# Editing a nanobody against a SUI1 homolog

The target was a homolog of the protein translation factor SUI1. The site spanned helical segments bearing both hydrophobic and charged side chains, plus the loop from Glu44 to Asp48.

Target sequence: MPRIVNPLDEMLFKEVLKEQQRIRVYTERARYGKIKTIIEGIDEKEFDLEEIAKKLKAKLACGGTAKNGRIELQGDHRDRIKKLLAELGFSEDLIEVE

Starting nanobody: QVQLVESGGRLVQTGGSLRLSCAASGDLFRVILRGWFRQAPGKEREFVAAIHVLLPRTYYADSVAGRFTISRDNAKNTVALQMNSLKPEDTAIYYCAARLVDSEGNEWDYWGQGTQVTVSS

Backbone model:
């Protein structure tokens, strides 16, 4: 009988899902001439988009929300978002920043 | 850096219940797993439970499955371990831990100082 002290291998197997997400990052106009950054393509049935948004908001010091299968961040964050998503384990090659 | 602080450990009777809490602070961006380990006197530290931060996944050691429940508290950076049907063999120091994305090996990156749980007969 194997001694399972730490089932880390099972936990890490699920990380493959992050490597398969095809992500688009682009901007949209917001009120008063402001810009928001939109992140879409992360499967909300598999991922907690609210937690991803929470992490991004804290790191970028901005507001934002997750809704309708998208993450919306106040401001234009296209210069940082690809690397931040890669730091969370998403595949940089599958992230298209427009 | 990440700081973890456990609370809630105390003496309880066999069959009782106890809820542990772990507050996290610092740079939590790269934290992907939160979990609990325990160490009884004279034994190696062993895995108890874990929860993935980005996926709706929880993991349990066979010895606690069905009795313990790990959860993340609402909008807070806290993780809880609800322990039911406690047995004397659950007596241990309970440590919360955090693992970063792409950490090496089987080690977790940050650890709390521990909270003592004692289950009396």

All structures and effects of edits came from computational prediction, not measurement. Numbering runs sequentially along each chain rather than by an antibody scheme. Edited residues are always the binder's, and each step was compared with the working design, the best up to then.

## p.Pro56Leu and p.Asn106Asp

Pro56 in CDR2 grazed target Glu46, and Asn106 in CDR3 made a backbone hydrogen bond to target Asn6. Carrying both edits, the modelled complex appeared more stable, and this became the working design. Leu56 formed a backbone-to-backbone bond with target Glu46 and packed along Glu46, Phe47 and Asp48, while Asp106 touched target Arg3. Replacing proline supplies a backbone NH, which plausibly helped, though neither edit was isolated.

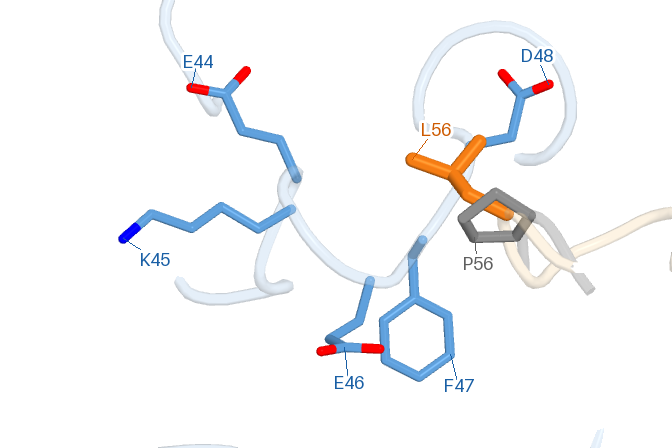
p.Pro56Leu beside target Glu44 to Asp48, with the old side chain gray, the new one orange and target residues blue. These views use one predicted model apiece and draw its polar contacts as dashes; the discussion ignores those that don't recur across predictions.

## p.Leu55Phe and p.Arg99Tyr

Leu55 in CDR2 contacted target Phe13, Val16 and Phe47; Arg99 in CDR3 brushed target Asn6. With these edits in place, the binder was predicted to underperform the working design. Tyr99 reached target Leu8 and Leu12, but Phe55 kept only target Phe47. The rigid ring may have fitted less well than leucine.

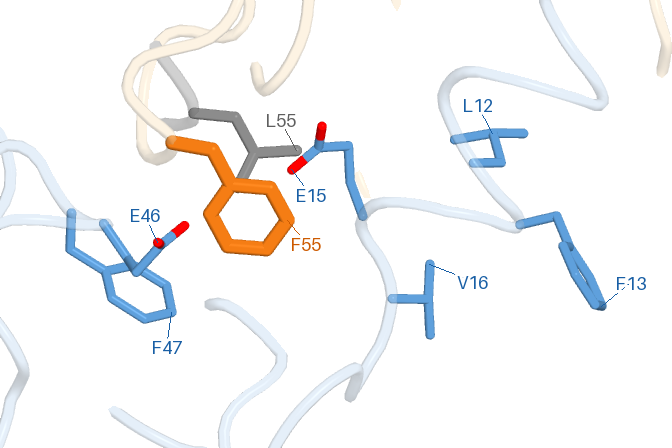
p.Leu55Phe near target Phe13, Val16 and Phe47.

## p.Phe29Leu and p.Leu54Lys

Phe29 in CDR1 lay against target Lys55, Lys59, Leu84, Glu87 and Leu88. Leu54 in CDR2 touched target Phe13, Lys55 and Leu88, with a backbone bond to Asp48. The predicted effect on binding was strongly negative. No reliable pose emerged, so the cause is uncertain, but a charge in such greasy surroundings would be costly.

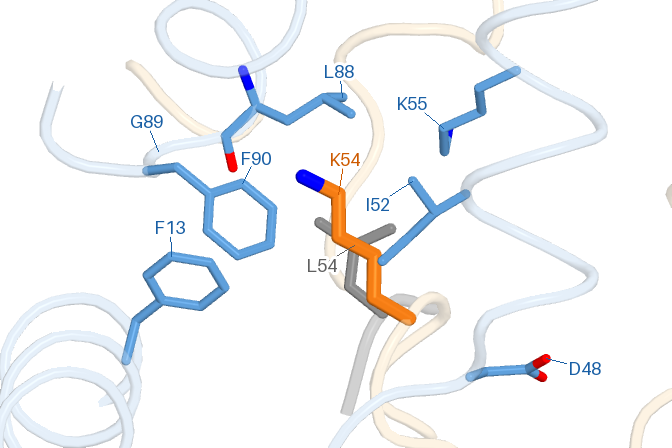
p.Leu54Lys overlaid on the earlier pose, near target Phe13, Lys55 and Leu88.

## p.Leu33Lys

Leu33 in CDR1 rested on target Asp9. Relative to the working design, the edit weakened the predicted association. The binder shifted, and Lys33 only skimmed target Met11. Despite the nearby acid, no salt bridge formed, suggesting that leucine's nonpolar bulk was more useful than a charge.

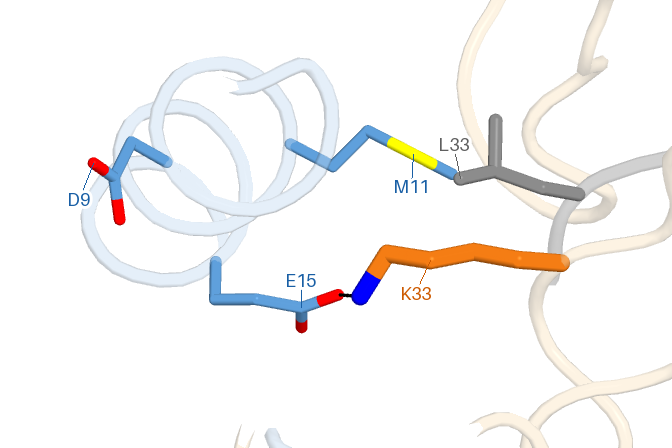
p.Leu33Lys near target Asp9, Met11 and Glu15.

## p.Leu54Ile and p.Leu56Phe

Leu54 touched target Phe13, Lys55 and Leu88, while Leu56 lined target Glu46 to Asp48. Carrying this pair, the computed complex appeared more stable, and both edits were kept. Ile54 nestled among target Phe47, Ile52, Lys55 and Phe90, Phe56 retained leucine's partners, and both backbone bonds survived. Branched isoleucine may suit that hydrophobic cluster better, although the larger ring could also have contributed.

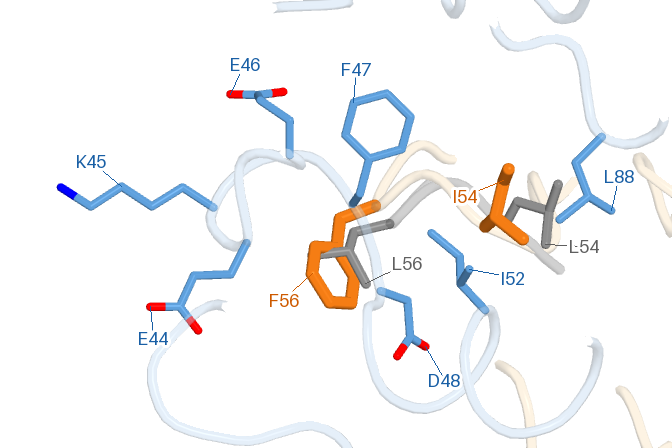
p.Leu54Ile and p.Leu56Phe with target Glu44 to Asp48, Ile52 and Leu88.

## p.Leu33Lys with Ile54 and Phe56 present

Leu33 now sat against target Met11 and Leu12. With lysine in place, the binder was expected to underperform the working design. Lys33 found no lasting partner, and binder Arg99 lost target Leu8. This hydrophobic patch probably offered nothing to offset a charge.

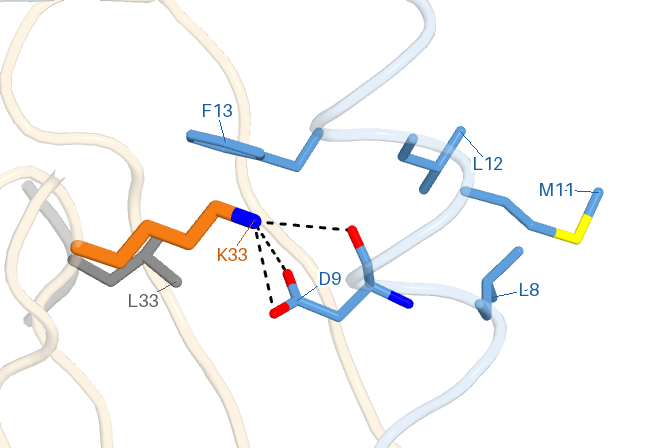
p.Leu33Lys near target Leu8, Met11 and Leu12.

## p.Leu55Arg and p.Asp102Glu

Leu55 touched target Phe47, whereas Asp102 in CDR3 had no consistent contact. The predicted effect on binding was about neutral, and neither edit was kept. Glu102 also stayed free. In a shifted pose, Arg55 formed salt bridges with target Glu19 and Glu46, but binder Arg57 lost its own to Glu46, so gains and losses may have cancelled.

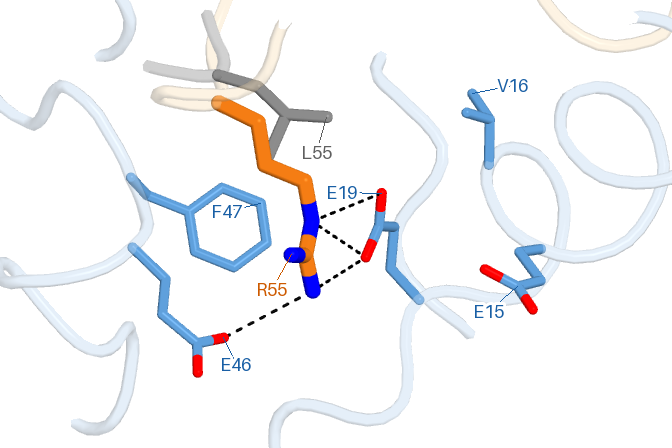
p.Leu55Arg near target Glu19, Glu46 and Phe47.

## p.Phe29Asp and p.Trp108Phe

Phe29 covered the patch around target Leu84 and Leu88, and Trp108 in CDR3 touched target Leu8. Relative to the working design, these edits greatly weakened the modelled association. The pose moved, Asp29 kept only the backbone bond to target Lys55, and Phe108 made no stable contact. Losing hydrophobic packing at both places was the likely cost.

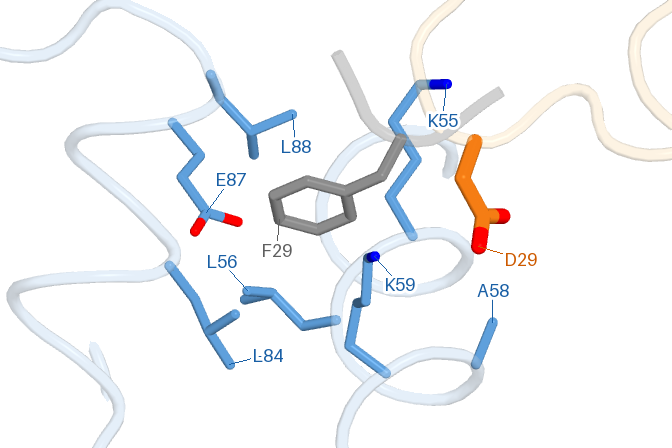
p.Phe29Asp near target Lys55, Lys59, Leu84 and Leu88.

## p.Ile54Lys and p.Asp106Arg

Ile54 sat among target Phe47, Ile52, Lys55 and Phe90; Asp106 lightly touched target Asn6 and Leu8. Carrying these edits, the complex appeared far less stable in the prediction. It could not be placed with confidence. Both variants with Lys54 behaved this way, which cast suspicion on that charge without isolating it.

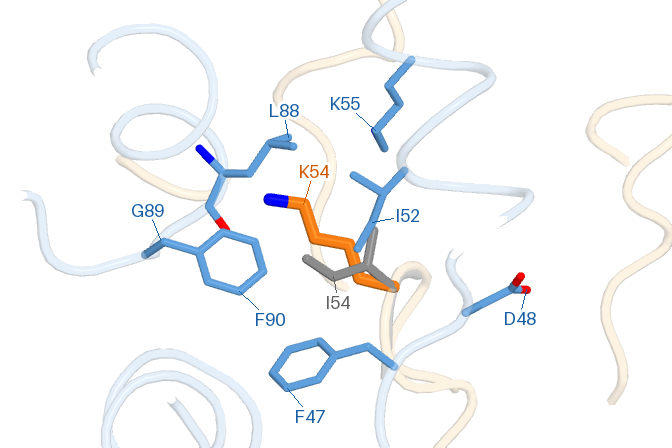
p.Ile54Lys overlaid on the earlier pose, near target Phe47, Ile52 and Phe90.

## p.Arg99Pro

Arg99 leaned on target Leu8. With proline in place, the binder was predicted to roughly match the working design, which stayed unchanged. Pro99 also contacted target Leu8, so arginine's charge seemed dispensable.

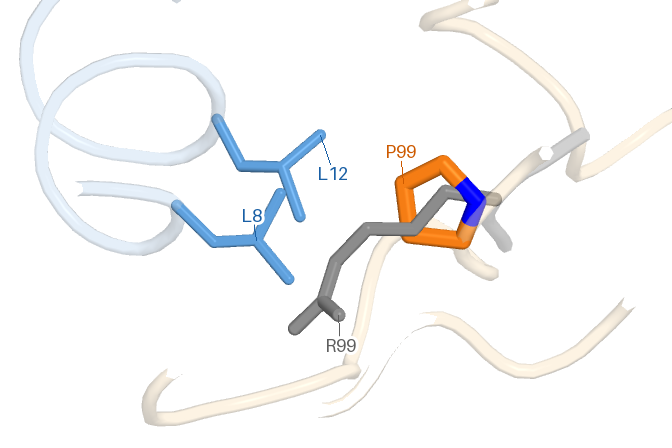
p.Arg99Pro near target Leu8 and Leu12.

## p.Phe29Asp and p.Tyr59Ser

Phe29 spanned target Lys55, Lys59, Leu84, Glu87 and Leu88, and Tyr59 in CDR2 touched target Met11. The computed effect on binding was negative. The binder moved, Ser59 met target Pro7 and Leu8, and Asp29 formed a salt bridge with target Lys59. That ion pair apparently could not make up for two lost aromatic rings.

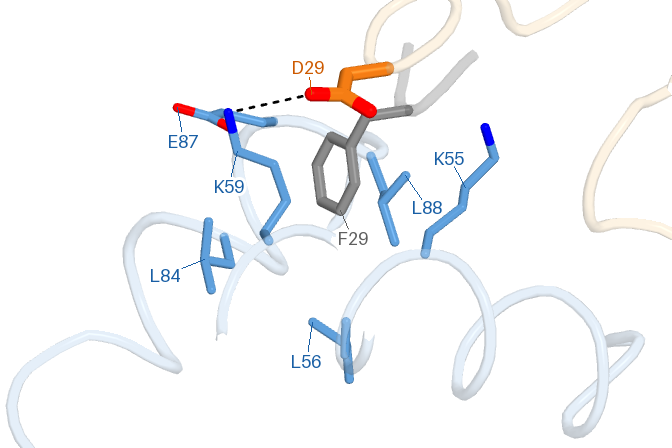
p.Phe29Asp with target Lys55, Lys59, Leu84 and Leu88.

## p.Arg30Leu

Arg30 in CDR1 made only glancing contact with target Lys55 and Glu87. Relative to the working design, the edit strengthened the predicted association and was carried forward. Leu30 packed against target Glu87. Arginine had made no salt bridge there, so leucine probably added packing while removing a positive charge near target Lys55.

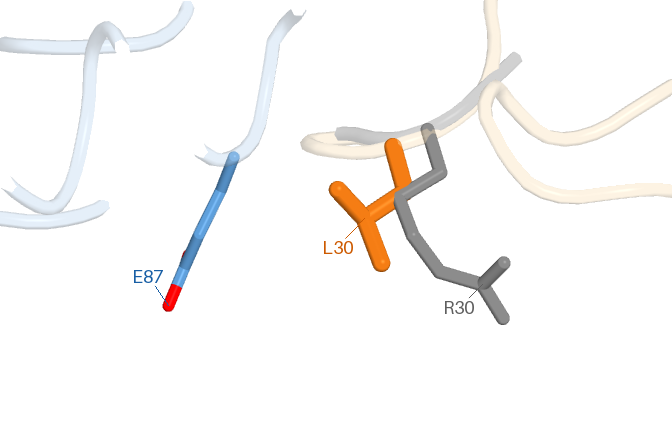
p.Arg30Leu beside target Glu87.

## p.Val31Phe

Val31 in CDR1 made a backbone hydrogen bond to target Lys55. Carrying phenylalanine, the modelled complex appeared much less stable. The bond persisted, but binder Phe47 and Ala50 lost target Met11. The local contacts did not explain so large a drop; perhaps the ring crowded the loop.

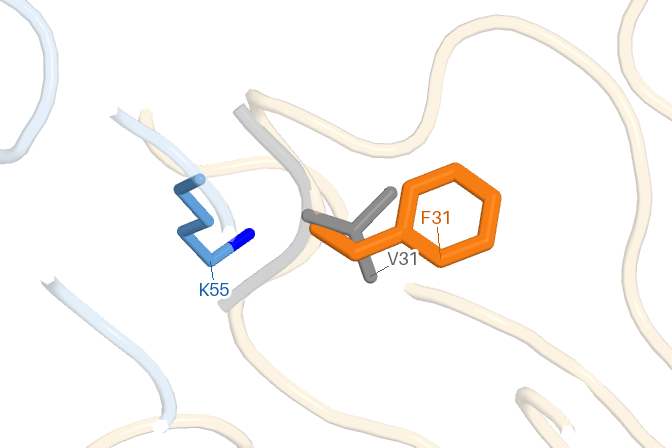
p.Val31Phe beside target Lys55.

## p.Leu33Val and p.Phe56Asn

Leu33 touched target Met11, and Phe56 lay along target Glu46 to Asp48. With both edits in place, the binder was predicted to underperform the working design. The pose shifted and Val33 lost steady contact. Asn56 bonded to the backbone of target Lys45 and Glu46 but gave up the packing. Both replacements may have been too small.

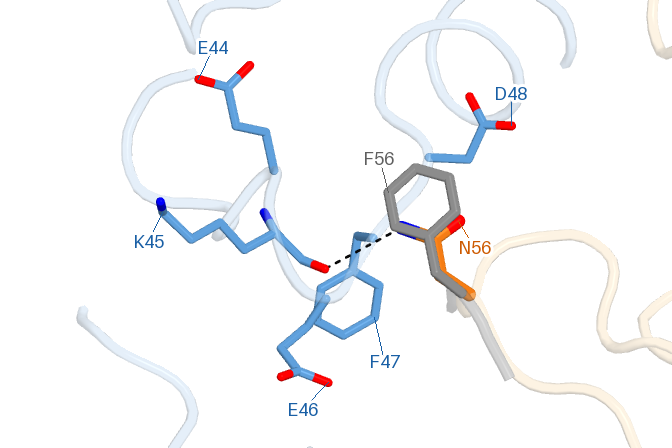
p.Phe56Asn beside target Glu44 to Asp48.

## p.Phe29Thr and p.Leu55Arg

Phe29 contacted target Lys55, Lys59, Leu84 and Leu88; Leu55 touched target Lys14 and Phe47. The expected effect on binding was sharply negative. In the displaced pose, Arg55 again bridged to target Glu19 and Glu46, while Thr29 reached neither target leucine. Since Arg55 had been tolerated earlier, losing the ring was the likelier cause.

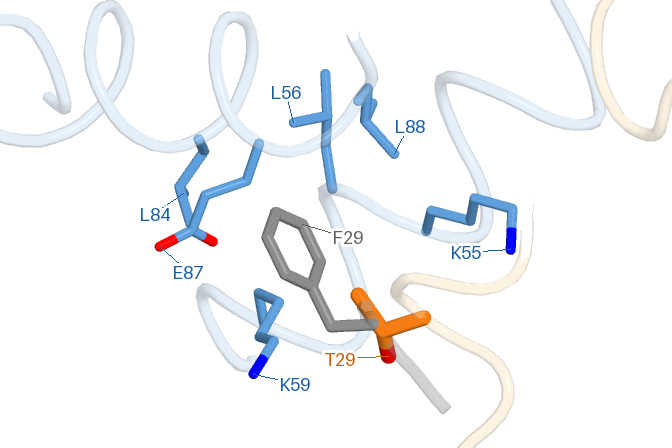
p.Phe29Thr near target Lys55, Lys59, Leu84 and Leu88.

## p.Phe56Asn and p.Asp106Phe

Phe56 packed along target Glu46 to Asp48, and Asp106 touched target Leu8. Relative to the working design, the pair weakened the computed association. The binder shifted, and Phe106 just grazed target Val5 and Asn6. Asn56 bonded to the target backbone as before but packed only against Glu46, again suggesting that hydrogen bonds could not replace a broad nonpolar contact.

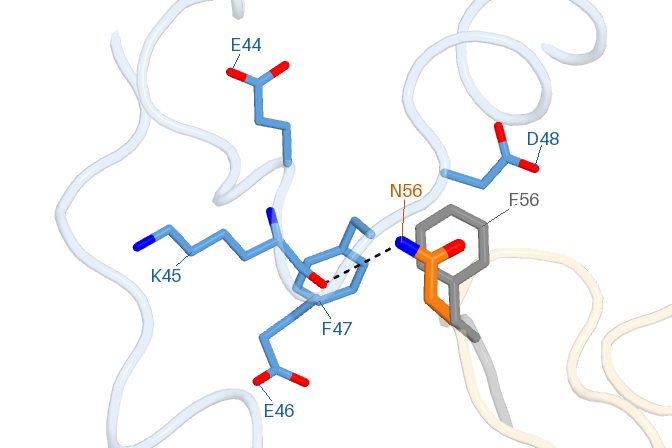
p.Phe56Asn with target Lys45, Glu46, Phe47 and Asp48.

## p.Ile54Leu and p.Phe56Pro

Ile54 contacted target Phe47, Glu51, Ile52, Lys55 and Phe90, while Phe56 lined the loop and bonded to target Glu46. Carrying the starting residues at both positions, the predicted complex appeared less stable. The pose changed: Leu54 kept its backbone bond to target Asp48 but packed only against Glu51 and Lys55, and Pro56 hardly reached Glu46. Reduced packing and the missing backbone NH probably both mattered.

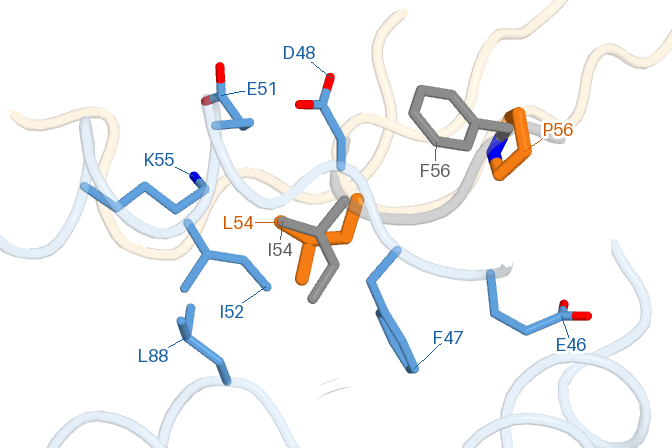
p.Ile54Leu and p.Phe56Pro near target Glu46, Phe47, Ile52 and Lys55.

## What the predictions favor

The best design carried p.Arg30Leu, p.Leu54Ile, p.Pro56Phe and p.Asn106Asp. It was predicted to bind far better than the start, with a confidently modelled interface.

Final nanobody: QVQLVESGGRLVQTGGSLRLSCAASGDLFLVILRGWFRQAPGKEREFVAAIHVILFRTYYADSVAGRFTISRDNAKNTVALQMNSLKPEDTAIYYCAARLVDSEGDEWDYWGQGTQVTVSS

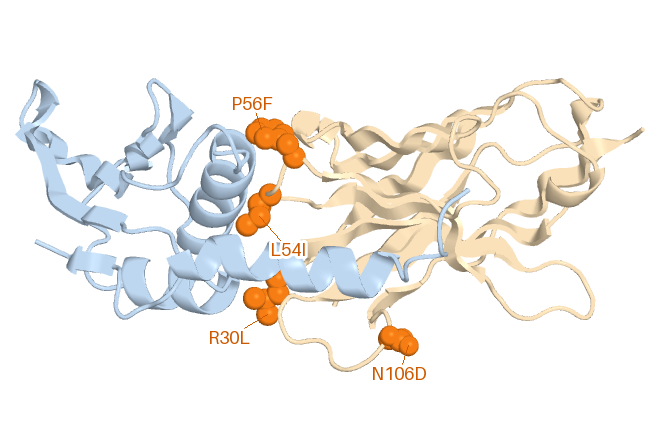
The final complex, with the target pale blue, the binder pale orange and side chains differing from the start as orange spheres.

The predictions favored hydrophobic side chains supported by backbone hydrogen bonds. In CDR2, that meant isoleucine at 54 against target Phe47, Ile52 and Phe90, and a large nonpolar residue with a free backbone NH at 56. In CDR1, it meant phenylalanine at 29 over target Leu84 and Leu88, leucine at 30 against target Glu87, valine at 31, and leucine at 33 on target Met11. Binder Asp27, Arg57 and Arg72 added salt bridges to target Lys59, Glu46 and Asp48, respectively, though none was edited.

Positions 99 and 102 looked more forgiving, and the contribution of Asp106 remained unresolved. The clearest things to avoid were lysine at 33 and phenylalanine at 31, each tested alone. On evidence from paired edits, the predictions also disfavored lysine at 54, small polar residues at 29, and asparagine or proline at 56.